Student: How does a binder grip a surface that mixes acidic side chains, which are costly to strip of water, with exposed aromatic rings? That is the problem at this site on the DUF2958 domain-containing protein from Undibacterium sp. KW1.

The target is: MQQQNKLIEAVAARLKDYPLYSQEDSAGNPMIAARLFNAAGSGTWYLSEFDGERIAFGYVTGLDYDEWGYVDLQEMAAIQFSGWHCIEVDLHFTPCRFLDLPPST

The starting minibinder, 86 residues long, is: QKRPLNVSPEEIDFVLGQAAKRVARVSPEAGDEIARLKERALRALERLDKDEVMAAAEAVQELEDEYLGPGRGGMAQRVLRKLRQQ

In silico complex, binder last:
């Protein structure tokens, strides 16, 4: 629970100016203020909007499909590998527009 | 009824295009229908016909719900939410 709260709190701080639906006018090029990743495997989430509690909007890559969608951060925060919460916030990510993201590979 | 709408062609193209892409993975035929609904919405936007834009987006939402399951907002909701506020 403590580690789950740390993920939610970190994302909420980074996305405090971008509540859900706040970047509708960006037409697929919103500001990305948080990058999450699976430290135990695959998956990267670039988040552009967050309701402050549970639901974020963003772009997922490195899994089966690269796509925009909604993600449940409470469920993500609960994901564990060998008793360790493996979804982490990239502490060095600098906010930028989606189309200005560096190539992931 | 010819009032300027609060959604742009770029927004509709992005939002309904993402819906088409996602649904097409489950049903190529339903994805193609969403692509046609997107084009219908874009033509309606050119005519400033809010009711027709909303009808097309609502049809997309129904297809999203059918093929991807009801849940926290499909892509079409992003367009519908803006139009309902206008």

Tutor: Every structure and outcome here is predicted from modeled complexes, not measured. The binder's helix 1 lies against target Ala27, Gly28, Trp68 and Glu67, while helix 4 faces target Tyr21, Glu24, Asp25, Glu49, Phe57 and Tyr70. Each mutant carries swaps in the incumbent, the best binder so far, and is compared with it.

Student: Where does p.Lys82Phe stand against the starting design?

Tutor: Behind it in predicted binding. Lys82, on helix 4, forms a salt bridge with target Asp25. Phenylalanine rests against target Glu24 and Asp25 but cannot pair with a charge, which probably outweighs the contacts gained elsewhere.

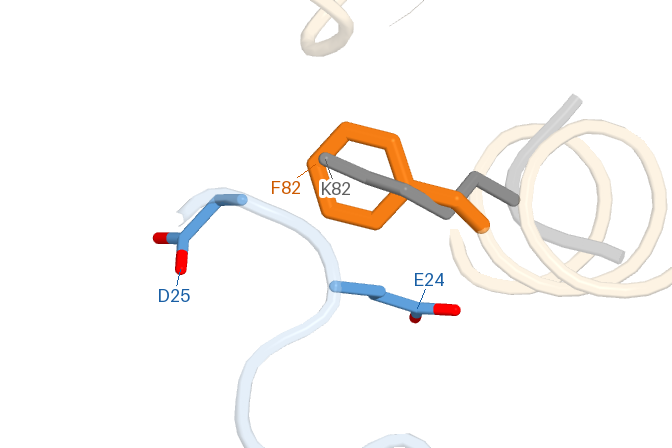
Position 82 in p.Lys82Phe beside target Glu24 and Asp25, with the old side chain gray, the new one orange and target residues blue. These views use one predicted model apiece and draw its polar contacts as dashes; some don't hold up in repeat predictions, and the text doesn't count them.

Student: Is p.Gly74Phe likely to strengthen binding?

Tutor: No, it is predicted to be about neutral. Glycine and phenylalanine alike only graze target Tyr70 from helix 4, so the ring adds little. The starting design stays.

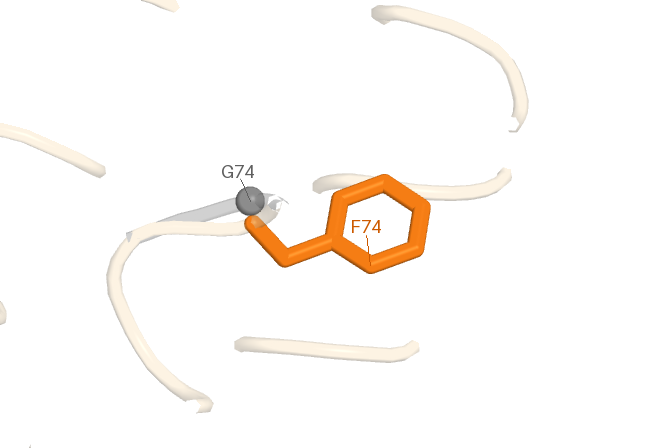
The p.Gly74Phe swap, with no target residue near enough to draw.

Student: Is p.Glu11Ala + p.Leu45His + p.Gly74Phe worth synthesizing for tighter binding?

Tutor: Likely so, by prediction, and it becomes the incumbent. Glu11, on helix 1, sits against the similarly charged target Asp25, and alanine removes that repulsion. This is a plausible cause, since Phe74 alone is neutral, but His45 on helix 2 could contribute without steadily touching the target.

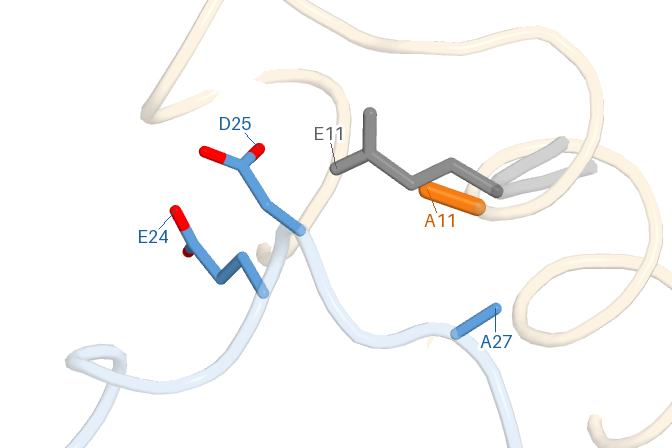
The p.Glu11Ala swap near target Glu24, Asp25 and Ala27.

Student: True or false: p.Arg25His + p.Met75Trp + p.Arg78Tyr is predicted to bind less tightly than the incumbent.

Tutor: True, far less tightly in the prediction, with no reliable placement on the target. In the incumbent, Arg25 pairs with target Glu67, Met75 covers target Phe57, and Arg78 pairs with target Glu49 while hydrogen-bonding to target Tyr70. Lost charges and tryptophan's bulk are both suspects.

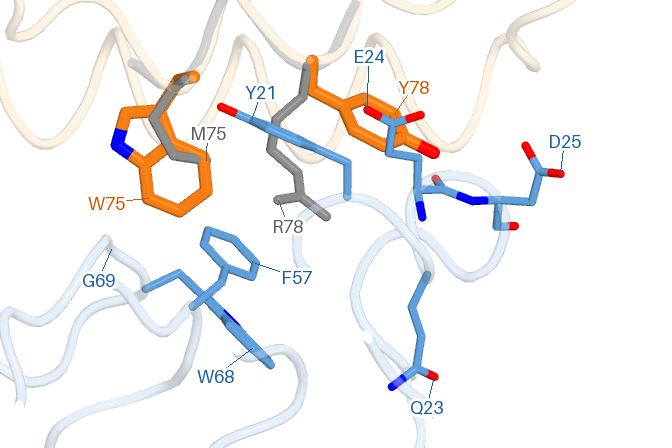
The p.Arg78Tyr and p.Met75Trp swaps, overlaid on the earlier pose near target Tyr21, Phe57 and Trp68.

Student: Does p.Phe14Glu + p.Arg78Gln + p.Lys82Ala cost us binding?

Tutor: Yes, the predicted loss is large, and the docking is uncertain. Phe14, on helix 1, normally lies against target Ala27, Gly28 and Trp68, a poor home for a carboxylate. The other swaps remove the charges that pair with target Glu49 and Asp25.

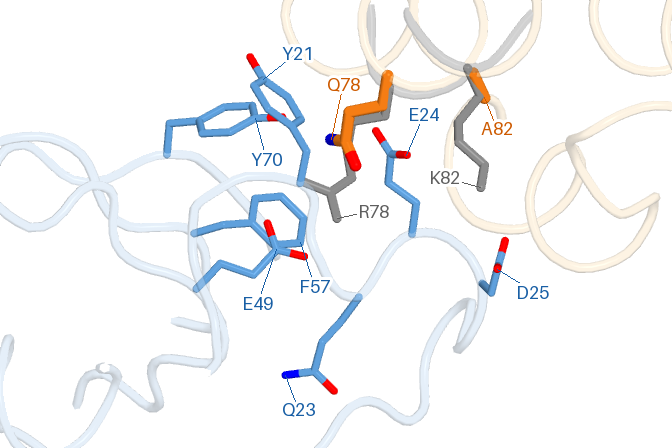
The p.Arg78Gln and p.Lys82Ala swaps, overlaid on the earlier pose near target Asp25, Glu49 and Tyr70.

Student: Where does p.Phe14Tyr + p.Gln77His + p.Arg78Glu stand?

Tutor: Far behind in the prediction, without a trustworthy pose. Tyr14 keeps a ring, and Gln77 only brushes target Tyr21 to begin with. I suspect Glu78 most, because it would put a negative charge beside target Glu49.

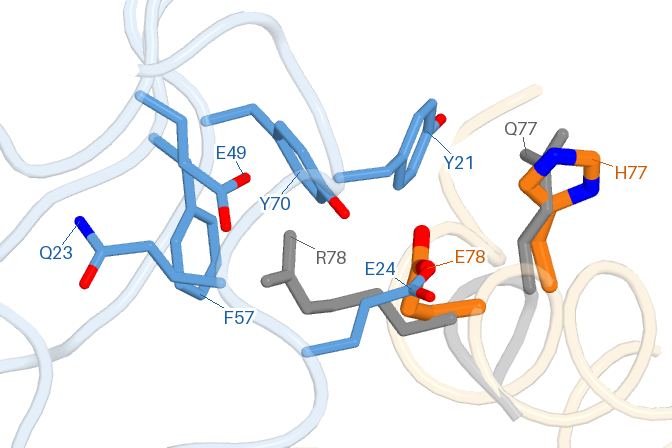
The p.Arg78Glu and p.Gln77His swaps, overlaid on the earlier pose near target Tyr21, Glu49 and Tyr70.

Student: Is p.Phe14Glu + p.Arg78Gln + p.Lys82Gln likely to strengthen binding?

Tutor: No, it is predicted to weaken it greatly, and again no pose is dependable. Glutamine at 82 can donate hydrogen bonds where alanine cannot, but it is still uncharged and does not rescue a binder lacking Phe14 and Arg78.

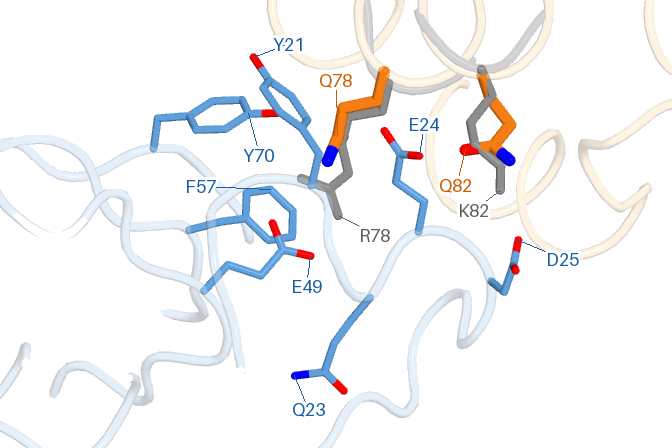
The p.Arg78Gln and p.Lys82Gln swaps, overlaid on the earlier pose near target Glu24, Asp25 and Glu49.

Student: Is p.Val15Tyr worth making?

Tutor: Yes, it is predicted to bind more tightly and becomes the incumbent. Val15, on helix 1, has no lasting contact with the target. Tyrosine reaches across, lying against target Glu24 and Ala27 and hydrogen-bonding to that glutamate's backbone. Binder Arg22 and Met75 also gain contacts with target Trp68. The likely benefit is new packing and a polar contact without added charge.

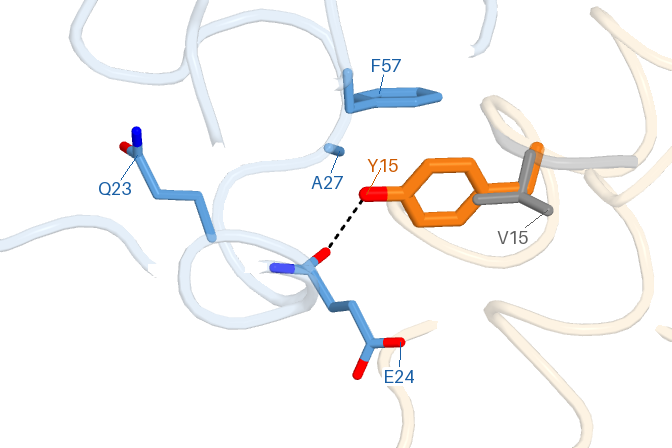
The p.Val15Tyr swap beside target Glu24 and Ala27.

Student: True or false: p.Arg22Ala + p.Arg78Ala + p.Lys82Glu is expected to bind less tightly.

Tutor: True, with a large predicted loss and no convincing pose. The swaps remove the partners of target Glu67, Glu49 and Asp25, respectively, and Glu82 would probably repel that aspartate too.

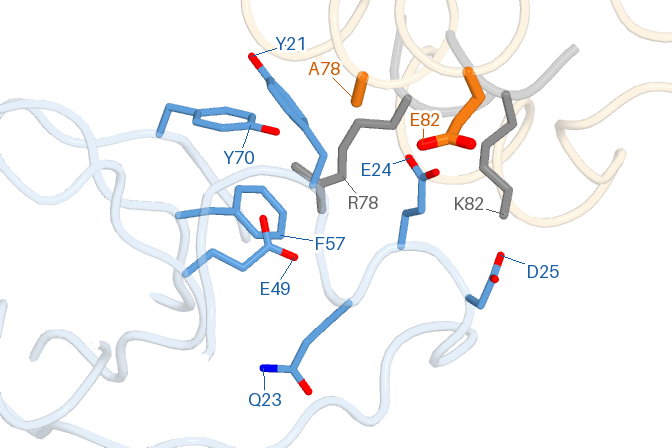
The p.Arg78Ala and p.Lys82Glu swaps near target Asp25, Glu49 and Tyr70.

Student: Does p.Phe74Pro cost anything?

Tutor: No, predicted binding holds about level. Phe74 now rests on target Tyr70, and proline gives that up, while binder Arg22 loses its hydrogen bond to target Trp68. Position 74 seems to contribute little. The incumbent keeps phenylalanine.

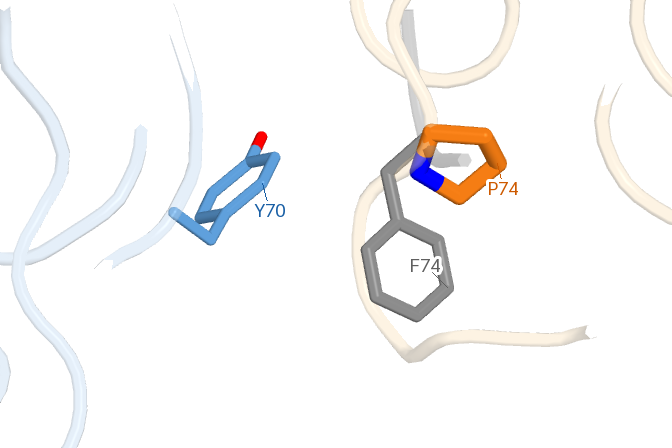
The p.Phe74Pro swap near target Tyr70.

Student: Where does p.Tyr15His + p.Arg22Gln + p.Met75Phe stand?

Tutor: Behind the incumbent, as modeled. His15 keeps the backbone hydrogen bond but loses the packing against target Glu24 and Ala27. Gln22 gives up the salt bridge with target Glu67, while Phe75 touches target Phe57 and Trp68 as methionine does. The smaller ring at 15 may matter, but no swap is isolated.

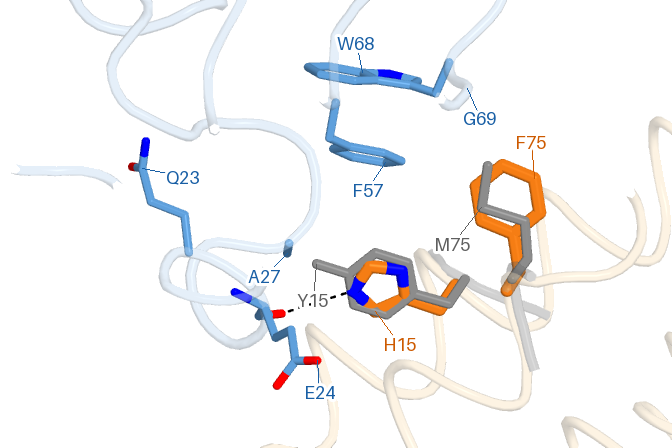
The p.Met75Phe and p.Tyr15His swaps near target Glu24, Ala27, Phe57 and Trp68.

Student: Is p.Arg22Gln + p.Ala24Glu + p.Gly31Ala likely to strengthen binding?

Tutor: Yes, the prediction improves, and all three swaps enter the incumbent. Gln22 drops the salt bridge with target Glu67 but still hydrogen-bonds to the backbone of target Trp68. Binder Glu24 and Ala31 make no regular target contact, so the contacts don't explain the gain. Replacing glycine with alanine may steady helix 2.

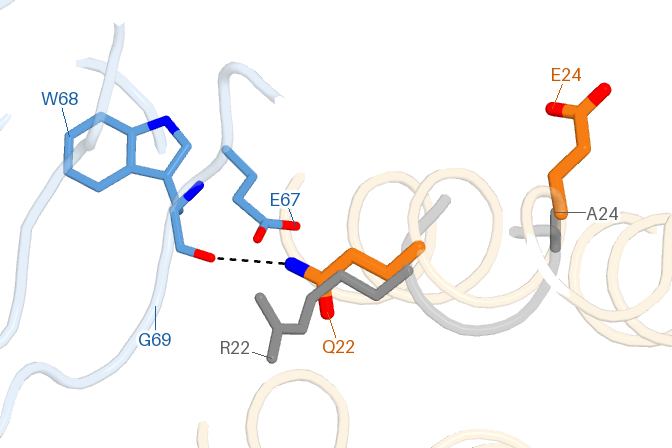
The p.Arg22Gln and p.Ala24Glu swaps, with target Glu67, Trp68 and Gly69.

Student: Is p.Ala11Glu + p.Gln22His + p.Arg81Tyr worth synthesizing?

Tutor: No, it is predicted to bind much worse. His22 preserves the hydrogen bond, but Glu11 brings negative charge back beside target Asp25. On helix 4, Tyr81 keeps arginine's packing against target Tyr21 and Glu24 but loses the salt bridge to the latter. Both charge changes plausibly hurt.

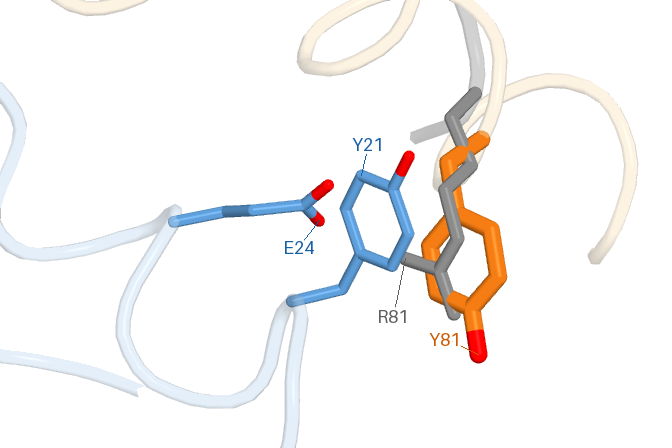
The p.Arg81Tyr swap beside target Tyr21 and Glu24.

Student: True or false: p.Asn6His + p.Gln22Lys + p.Arg81Lys is predicted to bind less tightly.

Tutor: True, its modeled binding is weaker. Loop position 6 skims target Asp25 either way, and Lys22 gains a salt bridge with target Glu67. Lys81, though still positive and against target Tyr21, loses target Glu24. Arginine's longer reach and broad charged tip may be what that position needs.

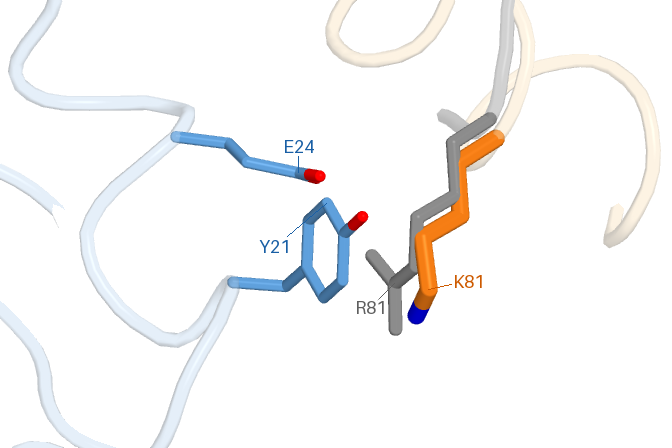
The p.Arg81Lys swap near target Tyr21 and Glu24.

Student: Does p.Asn6Gly + p.Tyr15Pro + p.Arg78Tyr cost us binding?

Tutor: Yes, a great deal in the prediction, leaving no credible pose. Asn6 has little contact to lose, but proline removes the ring lying against target Glu24 and Ala27 and may distort helix 1. Tyr78 cannot replace the salt bridge to target Glu49.

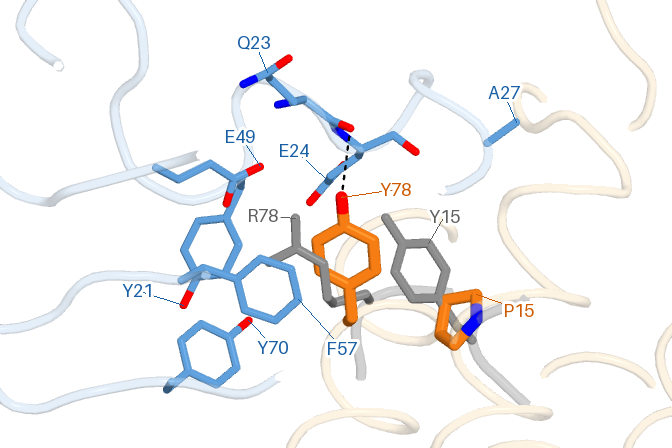
The p.Arg78Tyr and p.Tyr15Pro swaps near target Glu24, Ala27, Glu49 and Tyr70.

Student: Where does p.Ala11Phe stand?

Tutor: Behind in predicted binding. Alanine only grazes the target, whereas the ring presses against target Glu24 and Asp25. Meanwhile binder Tyr15 loses target Ala27, and binder Lys82 loses its packing on target Glu24. Bulk here seems to crowd more useful neighbors.

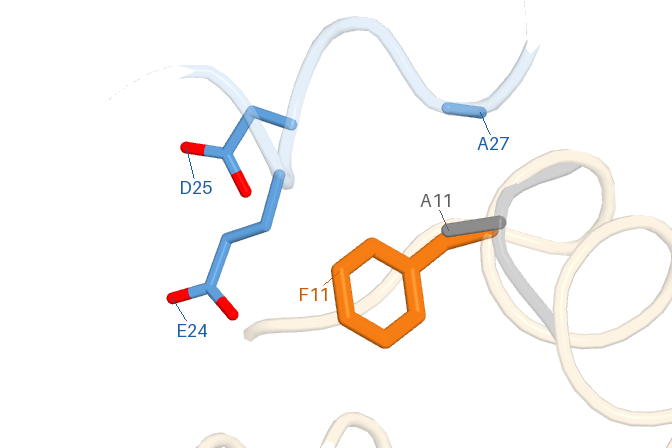
The p.Ala11Phe swap beside target Glu24, Asp25 and Ala27.

Student: Is p.Ala11Leu + p.Arg25Tyr + p.Met75Lys likely to strengthen binding?

Tutor: No, it is expected to weaken it sharply. Leu11 meets target Asp25, and binder Tyr15 again loses target Ala27. Tyr25 stays against target Tyr65 but cannot form a salt bridge with target Glu67. Lys75 hardly reaches target Phe57 and Trp68, rings that likely prefer methionine's nonpolar chain.

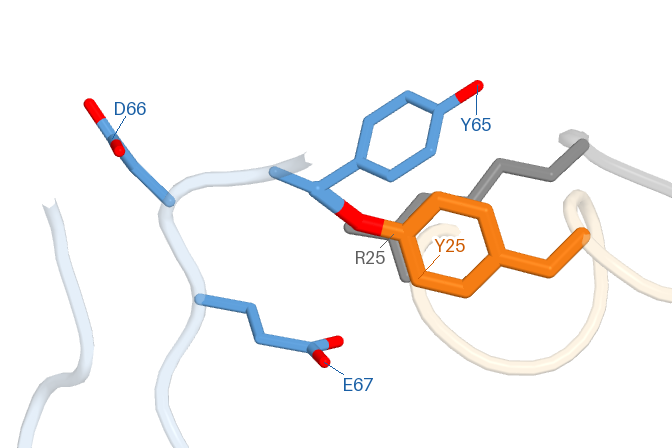
The p.Arg25Tyr swap near target Tyr65, Asp66 and Glu67.

Student: Is p.Gln1Met + p.Gln22Asp + p.Phe74His worth making?

Tutor: No, it is predicted to bind worse. Position 1 stays clear of the target, and His74 still rests on target Tyr70. Asp22 is the likeliest cause, trading the hydrogen bond to target Trp68 for a negative charge near target Glu67.

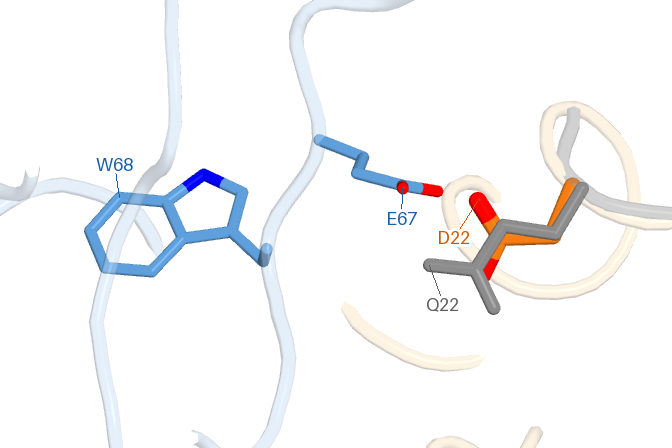
The p.Gln22Asp swap near target Glu67 and Trp68.

Student: True or false: p.Arg25Tyr + p.Arg78His + p.Arg81Phe is expected to bind less tightly.

Tutor: True, and the predicted drop is large. The rings keep some packing, and His78 even hydrogen-bonds to target Glu49 and Tyr70. But the salt bridges to target Glu67, Glu49 and Glu24 vanish, as does binder Tyr15's hydrogen bond. Packing and neutral hydrogen bonds apparently cannot replace these charge pairs.

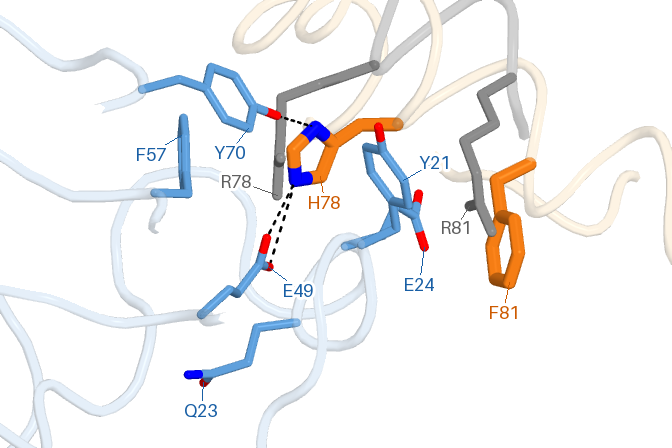
The p.Arg78His and p.Arg81Phe swaps near target Tyr21, Glu24, Glu49 and Tyr70.

Student: Which design comes out best overall?

Tutor: The one carrying p.Glu11Ala + p.Val15Tyr + p.Arg22Gln + p.Ala24Glu + p.Gly31Ala + p.Leu45His + p.Gly74Phe. It is predicted to bind far better than the start, with a confidently modeled interface.

Its sequence is: QKRPLNVSPEAIDFYLGQAAKQVERVSPEAADEIARLKERALRAHERLDKDEVMAAAEAVQELEDEYLGPGRGFMAQRVLRKLRQQ

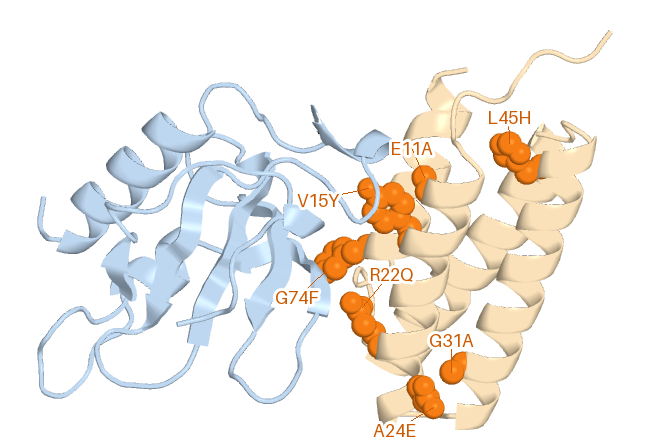
The final complex, with the target pale blue, the binder pale orange and side chains that differ from the start as orange spheres.

Student: So what does this target want from a binder?

Tutor: The predictions favor positive side chains that reach its acids: Arg25 for target Glu67, Arg78 for target Glu49, Arg81 for target Glu24 and Lys82 for target Asp25. Every mutant replacing Arg78 fares far worse, although each carries other swaps too.

They also favor packing from binder Phe14, Gln18 and Met75 around target Trp68, with Met75 covering target Phe57 as well. Binder position 15 suits tyrosine, which both packs and hydrogen-bonds to target backbone. Position 22 does well with glutamine as a neutral hydrogen-bond donor, position 11 with small, uncharged alanine, and position 74 is tolerant.

They disfavor acids facing the target's acids, bulk at binder position 11, and rings that add surface at the price of a salt bridge.